The target was the DUF3592 domain-containing protein from Enterobacteriaceae.

Target sequence: MALISWIMLKLSWLIPLAGLSFAGYVAFLTHKSNKRDANIKENGVDVEATIMEVVPDKYQRVNNKIVSVVTVKYICSGQTITSKRGIRVYVTDKDKIQMGELLRIRVNPDRPADFYYLDHENC

Starting binder sequence: DEARKALKELKIPEKIQKKIVKILFKLILKGVKDLEEKKKIKKAYKFYIKFNHFHFKFMYKILKKEMNQ

Predicted starting complex, target first:
């Protein structure tokens, strides 16, 4: 068997190993994201934010729910912050998620761009 | 004979990819909440799967050719 063929055969094992390693990395990022949300929920400051932009997610399909990326503007510690995060809402609440509407959010005082929607599902 | 052994050996990483890695990614993607992060991960996974398909297809052709020599 040619040396190149032998090398490529052994490299075939790198494929599932790379996949498993990447899966582990994604699981770690998910855990880190969940801890961030828990910290904001426990230690955050509640403010009202104004919706500046709503971008619907075209790949989303969930019964009775709409998924969008919402850009909000708010004031934290005297600074004006603009930040965005995904939101999942019931279709019946669609009118509450439009440009100019207000949202109740909780903001991390140590990282004011990190926020959490209080009345809706975060995504 | 050596090529036949290599064809059998090649099936193991391919089987692990199809049965274990694919299922694990499906479960992990369900856990990703951030929309932008999920899009990036899906895109990377699509490239990974496409590359795997071509790699194993190519290896089967090479090893079958060596078996017939």
């Amino acid at each position: 068997m040619a040396l190149i063929s032998w090398i490529m055969l052994k490299l075939s094992w790198l494929i599932p190993l790379a996949g498993l390693s990447f899966a582990g990395y994604v699981a770690f990022l998910t855990h880190k994201s969940n801890k961030r949300d828990a910290n904001i929920k426990e230690n955050g400051v509640d403010v009202e934010a104004t919706i500046m932009e709503v971008v619907p997610d075209k790949y989303q399909r969930v019964n009775n729910k709409i998924v969008s990326v919402v850009t909000v503007k708010y004031i934290c510690s005297g600074q004006t912050i603009t930040s965005k995060r995904g939101i999942r809402v019931y279709v019946t609440d669609k009118d509450k998620i439009q440009m100019g509407e207000l949202l109740r959010i909780r903001v991390n005082p140590d990282r004011p761009a990190d926020f959490y929607y209080l009345d809706h599902e975060n995504c | 004979d050596e090529a036949r052994k290599a064809l059998k050996e090649l099936k193991i990483p391919e089987k692990i990819q199809k049965k274990i890695v694919k299922i694990l990614f499906k479960l992990i993607l369900k856990g990703v909440k951030d929309l932008e992060e999920k899009k990036k991960i899906k895109k990377a996974y699509k490239f990974y799967i496409k590359f795997n398909h071509f790699h194993f297809k190519f290896m089967y052709k090479i090893l079958k050719k060596e078996m017939n020599q």

All structures and binding outcomes described here were computed, not measured.

## Variant 1

Consider isoleucine 41 to valine with methionine 59 to phenylalanine. Relative to the starting design, the first template, predicted affinity was sharply lowered. In the binder's second helix, Ile41 had packed against target Phe22 and Val26, and Met59 against target Met8 and Leu9. The variant could not be placed reliably on the target, and the two effects could not be separated.

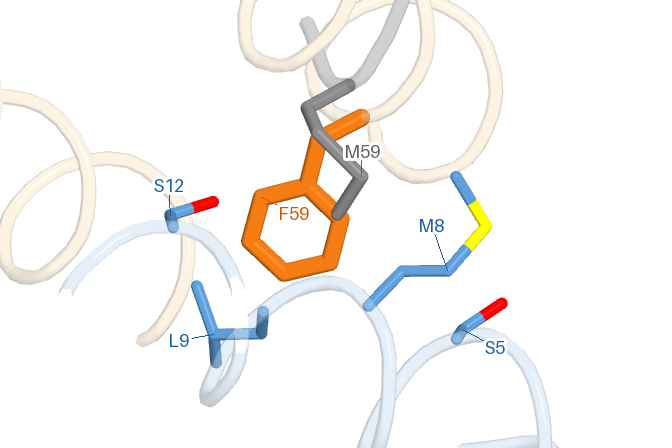
Methionine 59 to phenylalanine, overlaid on the template's pose near target Met8 and Leu9, with the old side chain gray, the new one orange and target residues blue. Dashes in these pictures mark polar contacts in a single prediction; some don't hold up in repeat predictions, and the text doesn't count them.

## Variant 2

According to the prediction, proline 13 to isoleucine with methionine 59 to phenylalanine bound far worse than the template. Pro13, in the binder's first helix, had nestled against target Ser12, Trp13 and Pro16. No credible pose emerged. Both replacements were hydrophobic, which suggested that shape also mattered.

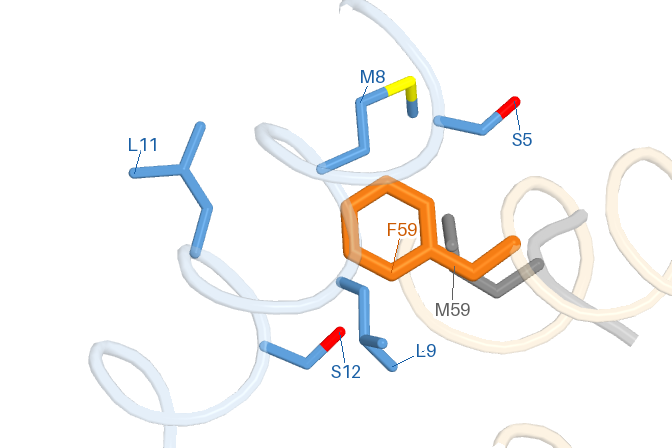
Methionine 59 to phenylalanine, overlaid on the template's pose near target Ser5, Met8, Leu9 and Ser12.

## Variant 3

Glutamate 2 to arginine with proline 13 to leucine rendered the binder much less potent in the model. Binder Glu2 had hydrogen-bonded to the backbone of target Met1. Arginine reversed its charge, while leucine replaced the compact ring beside target Trp13. Either could have left the pose unresolved.

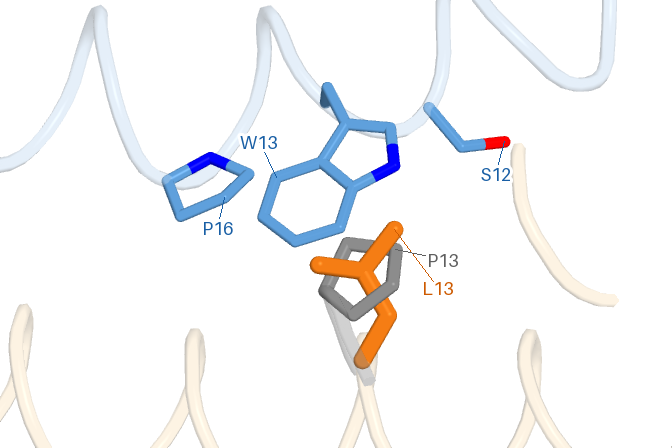
Proline 13 to leucine, overlaid on the template's pose near target Ser12, Trp13 and Pro16.

## Variant 4

The variant with isoleucine 16 to leucine and glutamate 66 to threonine was predicted to bind far less avidly than the template. Binder Ile16 had rested on target Trp13 and Pro16, and binder Glu66 had hydrogen-bonded to target Ser5. Leucine moved a branch point and threonine shortened the polar reach, but with no dependable pose the cause stayed open.

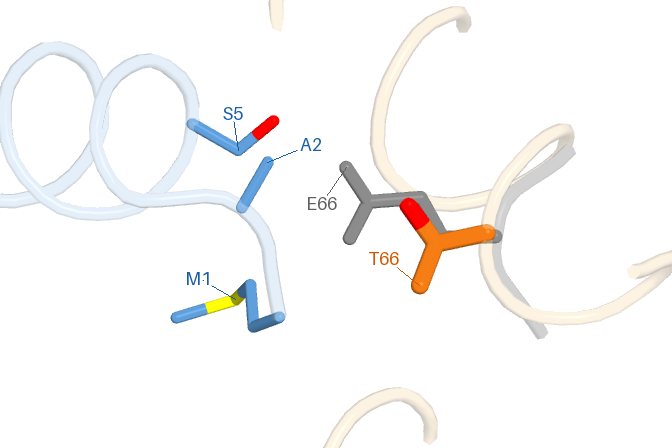
Glutamate 66 to threonine, overlaid on the template's pose near target Met1, Ala2 and Ser5.

## Variant 5

Proline 13 to isoleucine was paired with isoleucine 28 to glutamine. Predicted verdict: a large loss. Binder Ile28 had covered target Ala23 and Val26, a nonpolar patch with little to offer an amide. That mismatch may have contributed, but Pro13 was gone too, and the placement was uncertain.

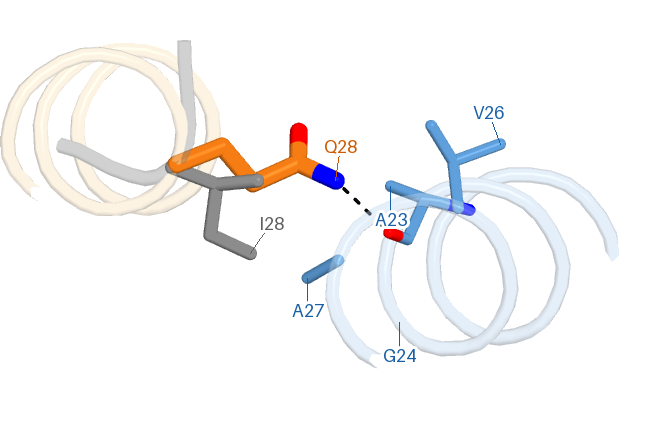
Isoleucine 28 to glutamine, near target Ala23 and Val26.

## Variant 6

Consider phenylalanine 56 to methionine alone. Predicted affinity fell far below the template's. Binder Phe56, in the second helix, had packed against target Ile15, and without it no convincing complex formed. The broad, rigid ring probably supplied a fit, or support for the binder's fold, that a flexible chain could not.

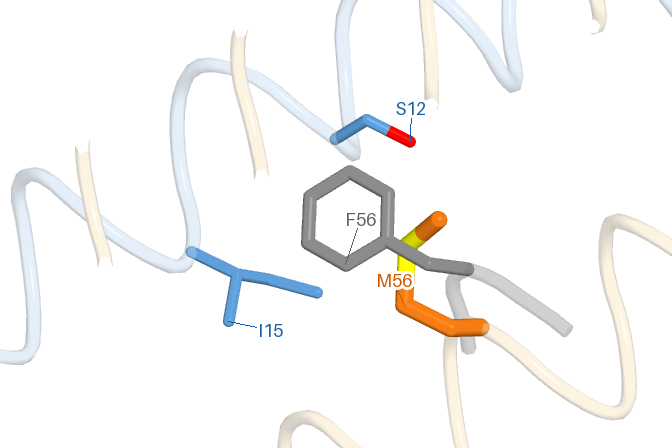
Phenylalanine 56 to methionine, near target Ser12 and Ile15.

## Variant 7

According to the prediction, proline 13 to glycine with valine 21 to isoleucine bound much worse than the template, and no pose was trustworthy. Glycine removed the ring that had met target Trp13, while isoleucine enlarged a side chain lying against target Pro16, Gly19 and Leu20. Larger and smaller replacements for binder Pro13 had now fared poorly, though always alongside another substitution.

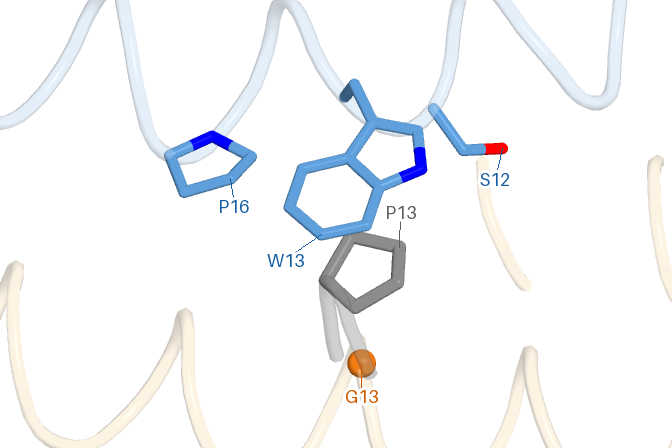
Proline 13 to glycine, overlaid on the template's pose near target Ser12, Trp13 and Pro16.

## Variant 8

Alanine 44 to phenylalanine made the binder less potent than the template in the model. This second-helix position touched target Phe22 both before and after. The larger side chain found no new partner, but the contacts did not explain the loss.

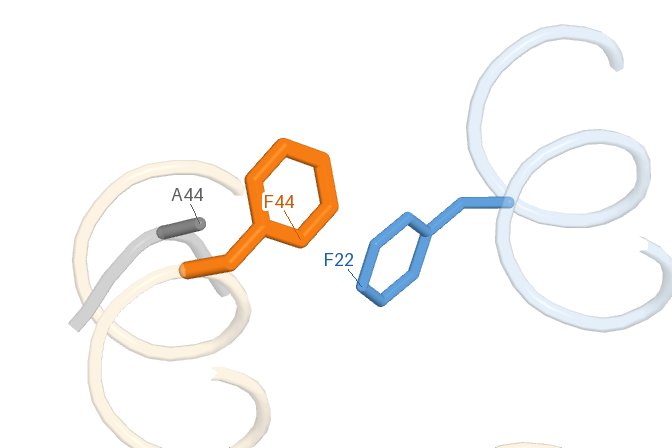
Alanine 44 to phenylalanine, beside target Phe22.

## Variant 9

The variant with isoleucine 20 to glutamine and glutamate 66 to aspartate was expected to bind more avidly, and it became the template. Binder Ile20 had made no lasting contact, whereas Gln20 hydrogen-bonded to the backbone of target Pro16 and packed against Pro16 and Gly19. Having no side chain, a glycine leaves nearby backbone accessible to such an amide.

Binder Asp66 lost the hydrogen bond to target Ser5 and only grazed the target. Elsewhere, binder Val21 gave up its contacts, while binder Leu24 and Leu27 reached target Phe22 and Ala23, respectively. Gln20 seemed the likelier source of the gain, but neither substitution was tested alone.

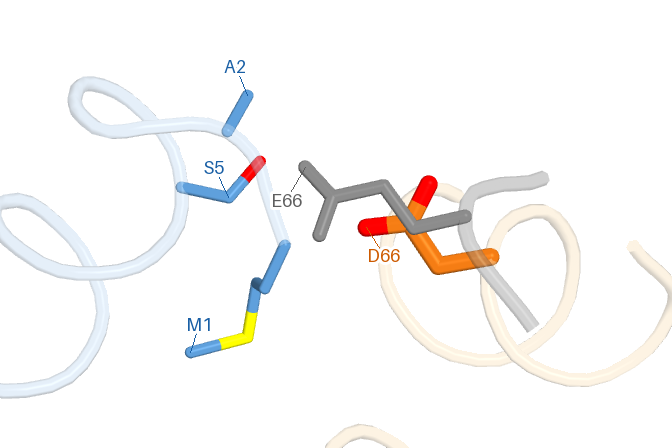
Glutamate 66 to aspartate, near target Met1, Ala2 and Ser5.

## Variant 10

Alanine 44 to phenylalanine was combined with methionine 59 to phenylalanine. Predicted verdict: a loss against the new template. Binder residue 44 still met target Phe22, but Phe59 kept target Met8 and let go of Leu9. The salt bridge from binder Glu9 to target Lys10 also disappeared.

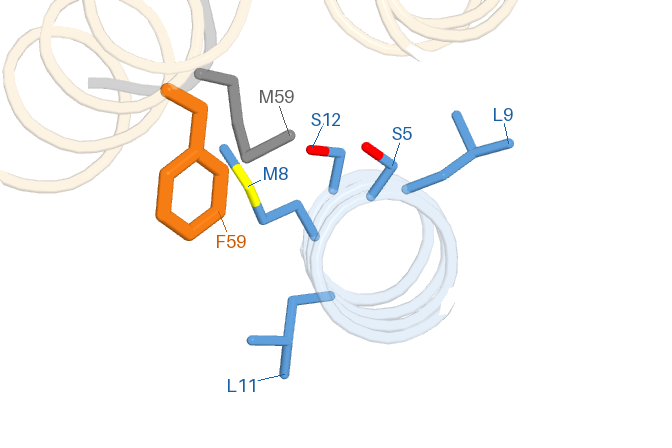
Methionine 59 to phenylalanine, near target Met8 and Leu9.

## Variant 11

Consider alanine 44 to phenylalanine alone on this template. Predicted affinity was essentially unchanged, and the substitution was not kept. Target Phe22 remained its partner, while other contacts traded places: binder Leu24 left Phe22, for example, and binder Phe25 reached target Gly19. The comparison implicated Phe59 in the previous variant's loss.

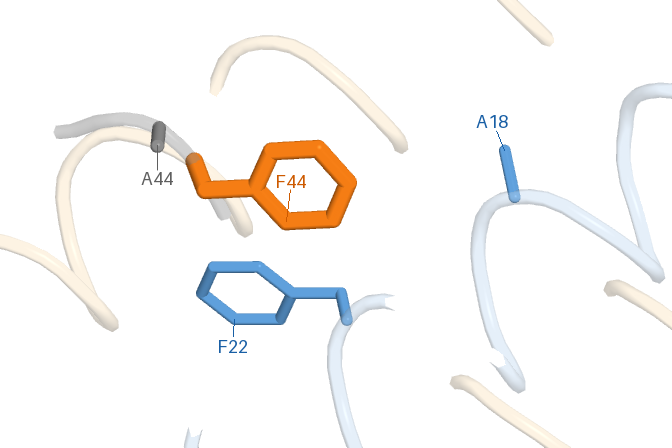
Alanine 44 to phenylalanine, near target Ala18 and Phe22.

## Variant 12

According to the prediction, glutamine 17 to asparagine with histidine 55 to tyrosine bound far worse than the template. The shorter binder Asn17 lost Gln17's contact with target Ile15. Binder His55 had hydrogen-bonded to target Ser12 and packed against Ser12 and Ile15. Tyr55 kept Ile15, but leaned on target Leu11 and bonded to the backbone of Leu11 and Ser12. The binder shifted and its Glu9 lost target Leu9 and Lys10, so the new bonds may have cost a better overall fit.

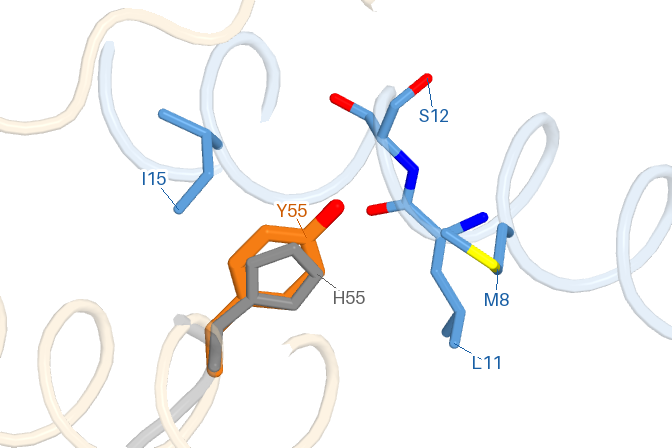
Histidine 55 to tyrosine, with the template overlaid on the new pose, near target Leu11, Ser12 and Ile15.

## Variant 13

Glutamine 17 to asparagine with methionine 59 to phenylalanine left the modelled binder much less potent than the template. The original binder residues had touched target Ile15 and the Met8–Leu9 patch, respectively. Shortening one and stiffening the other gave no reliable pose, so neither could be blamed alone.

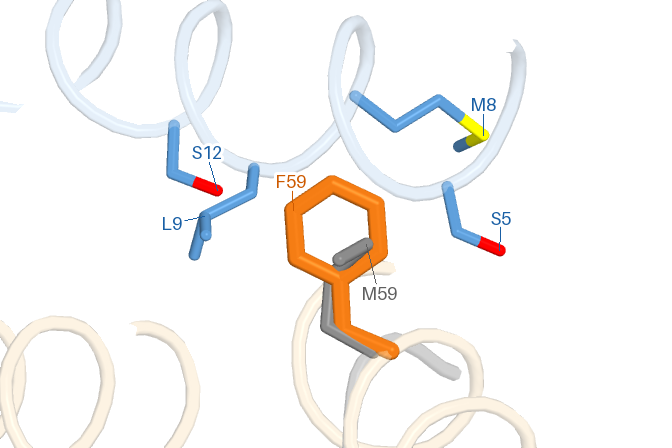
Methionine 59 to phenylalanine, overlaid on the template's pose near target Ser5, Met8, Leu9 and Ser12.

## Variant 14

The isoleucine 41 to valine variant was predicted to bind more avidly, and it became the template. Binder Ile41 had been touching target Phe22 and Leu29, and Val41 kept just Phe22. Farther off, binder Asp34 gained salt bridges to target Arg36 and Arg85. Removing one methyl group may have let the second helix settle differently. The same substitution had lost in variant 1, but with Phe59 and on another template.

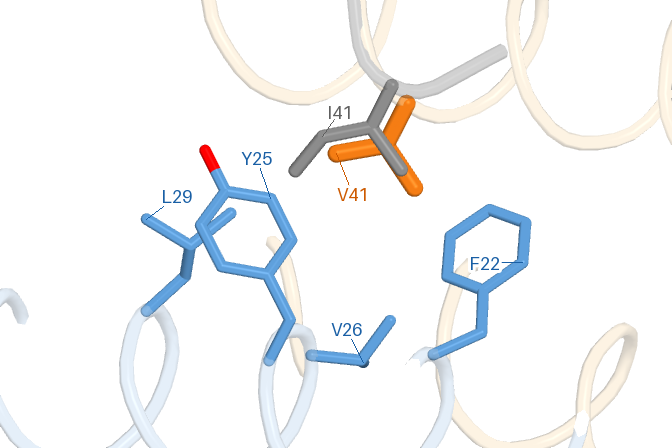
Isoleucine 41 to valine, near target Phe22, Tyr25, Val26 and Leu29.

## Variant 15

Alanine 44 to phenylalanine was joined by histidine 55 to tyrosine. Predicted verdict: a large loss. Binder residue 44 stayed on target Phe22. Tyr55 retained packing against target Ser12 and Ile15 and reached Met8, but exchanged histidine's hydrogen bond to Ser12 for one to the Met8 backbone. Binder Asp34 also lost target Arg85. Both Tyr55 variants had fared poorly, suggesting that tyrosine was too long here, though it was never tried alone.

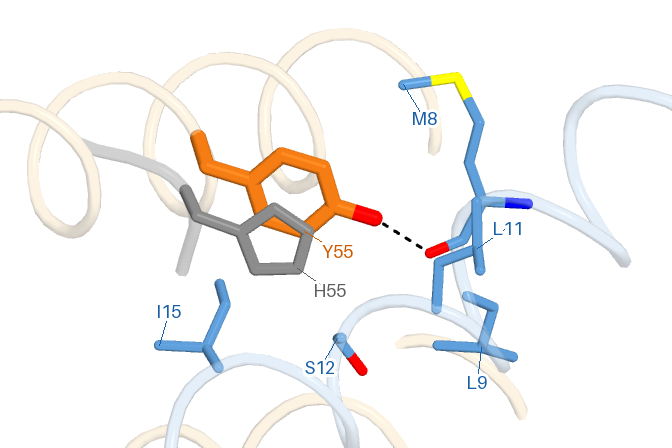
Histidine 55 to tyrosine, near target Met8, Ser12 and Ile15.

## Variant 16

Consider alanine 44 to phenylalanine with methionine 59 to phenylalanine, now alongside Val41. Relative to the template, predicted affinity was lowered. Both rings kept the old contacts, with binder Phe44 adding target Gly19 and binder Phe59 adding target Ser5. However, binder Ala6, Glu9 and Leu10 lost contacts with target Met1, Lys10 and Leu9, respectively. Local gains apparently came at the first helix's expense.

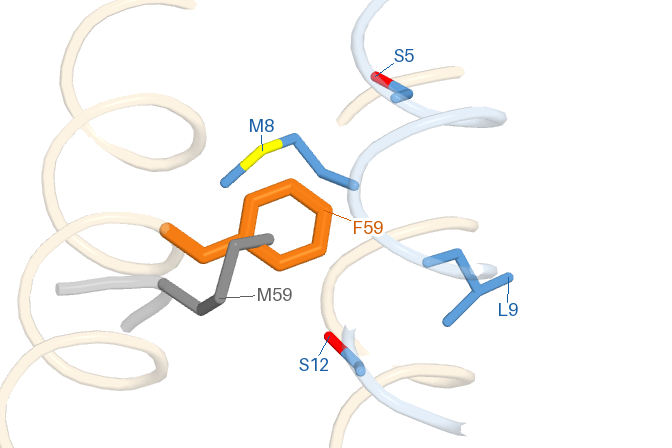
Methionine 59 to phenylalanine, near target Ser5, Met8, Leu9 and Ser12.

## Variant 17

According to the prediction, lysine 40 to leucine with alanine 44 to phenylalanine bound better, and this variant became the template. Binder Lys40 had made no stable contact, whereas Leu40 packed against target Phe22 and Tyr25. One helical turn away, binder Phe44 retained Phe22, which binder Phe25 now reached as Leu24 left it. These hydrophobic side chains plausibly buried the aromatic patch together. Phe44 alone had not helped earlier templates, but Leu40 was never isolated, so the credit belonged to the pair.

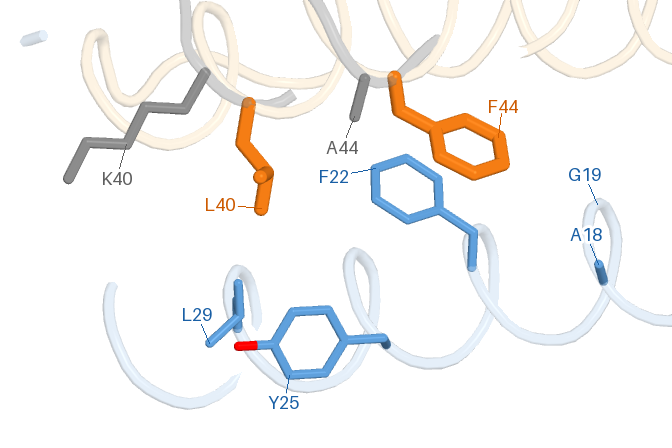
Lysine 40 to leucine and alanine 44 to phenylalanine, near target Gly19, Phe22 and Tyr25.

## Variant 18

Glutamine 20 to lysine with tyrosine 48 to lysine rendered the binder far less potent in the model. Binder Gln20 and Tyr48 had hydrogen-bonded to the backbone of target Pro16 and Ile15, respectively, and both had packed against target Gly19. No well-defined pose remained. Two positive charges were probably costly to bury on this uncharged surface.

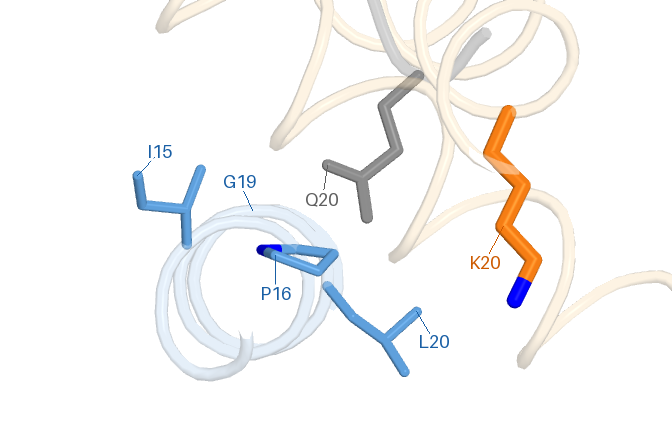
Glutamine 20 to lysine, overlaid on the template's pose near target Ile15, Pro16 and Gly19.

## Variant 19

The lysine 33 to phenylalanine variant was expected to bind much less avidly than the template. In the loop between the binder's helices, Lys33 had only brushed target Arg88 and Cys123, and Phe33 made similarly faint contact with target Thr30, Ser33 and Cys123. Binder Phe25 lost target Gly19 and Phe22, although binder Leu24 regained Phe22. The exposed ring may have disturbed the loop, but the contacts did not account for so large a loss.

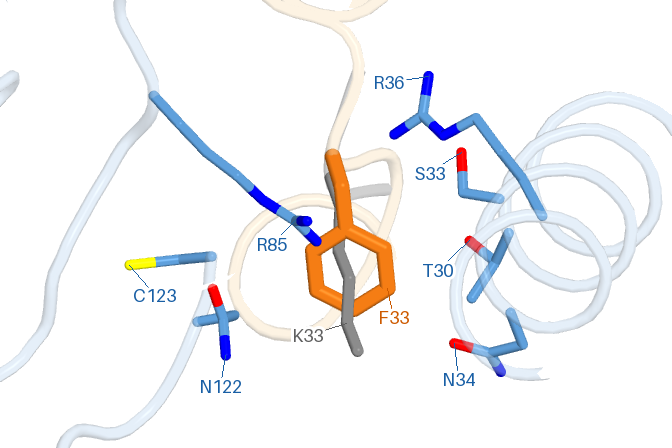
Lysine 33 to phenylalanine, with the template overlaid on the new pose, near target Thr30, Ser33 and Cys123.

## What the predictions favored

Variant 17 was the best overall, predicted to bind far better than the starting design and with a confidently modelled interface. It carried isoleucine 20 to glutamine, lysine 40 to leucine, isoleucine 41 to valine, alanine 44 to phenylalanine and glutamate 66 to aspartate.

Final binder sequence: DEARKALKELKIPEKIQKKQVKILFKLILKGVKDLEEKKLVKKFYKFYIKFNHFHFKFMYKILKKDMNQ

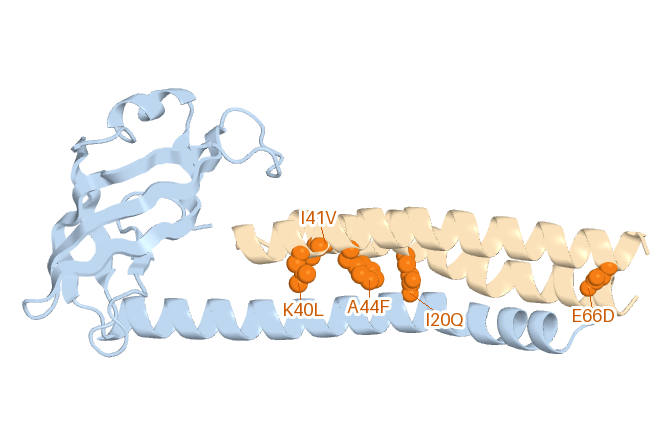
The final complex, with the target pale blue, the binder pale orange and side chains that differ from the start shown as orange spheres.

The predictions favored two binder helices covering the target's largely hydrophobic helical stretch from Met8 to Val26. Around target Phe22, they favored a nonpolar cluster of binder Phe25, Leu40, Val41 and Phe44, with the smaller valine preferred at 41 and the ring at 44 part of a gain only alongside Leu40. Near target Ile15, Pro16 and Gly19, they favored neutral side chains able both to pack and to hydrogen-bond to backbone, namely binder Gln20 and Tyr48.

The clearest case for keeping a residue was the aromatic Phe56 against target Ile15. Paired substitutions also supported the binder's compact Pro13 against target Trp13, His55 at target Ser12, and flexible Met59 across target Met8 and Leu9. Salt bridges lay toward the edges, from binder Glu9 to target Lys10 and from binder Lys39 to target Asp57.

The predictions argued against lysines at binder positions 20 and 48 together, bulkier rings at 55 and 59, and phenylalanine at loop position 33. They favored added hydrophobic bulk only where it had a nonpolar partner and suited the surrounding residues.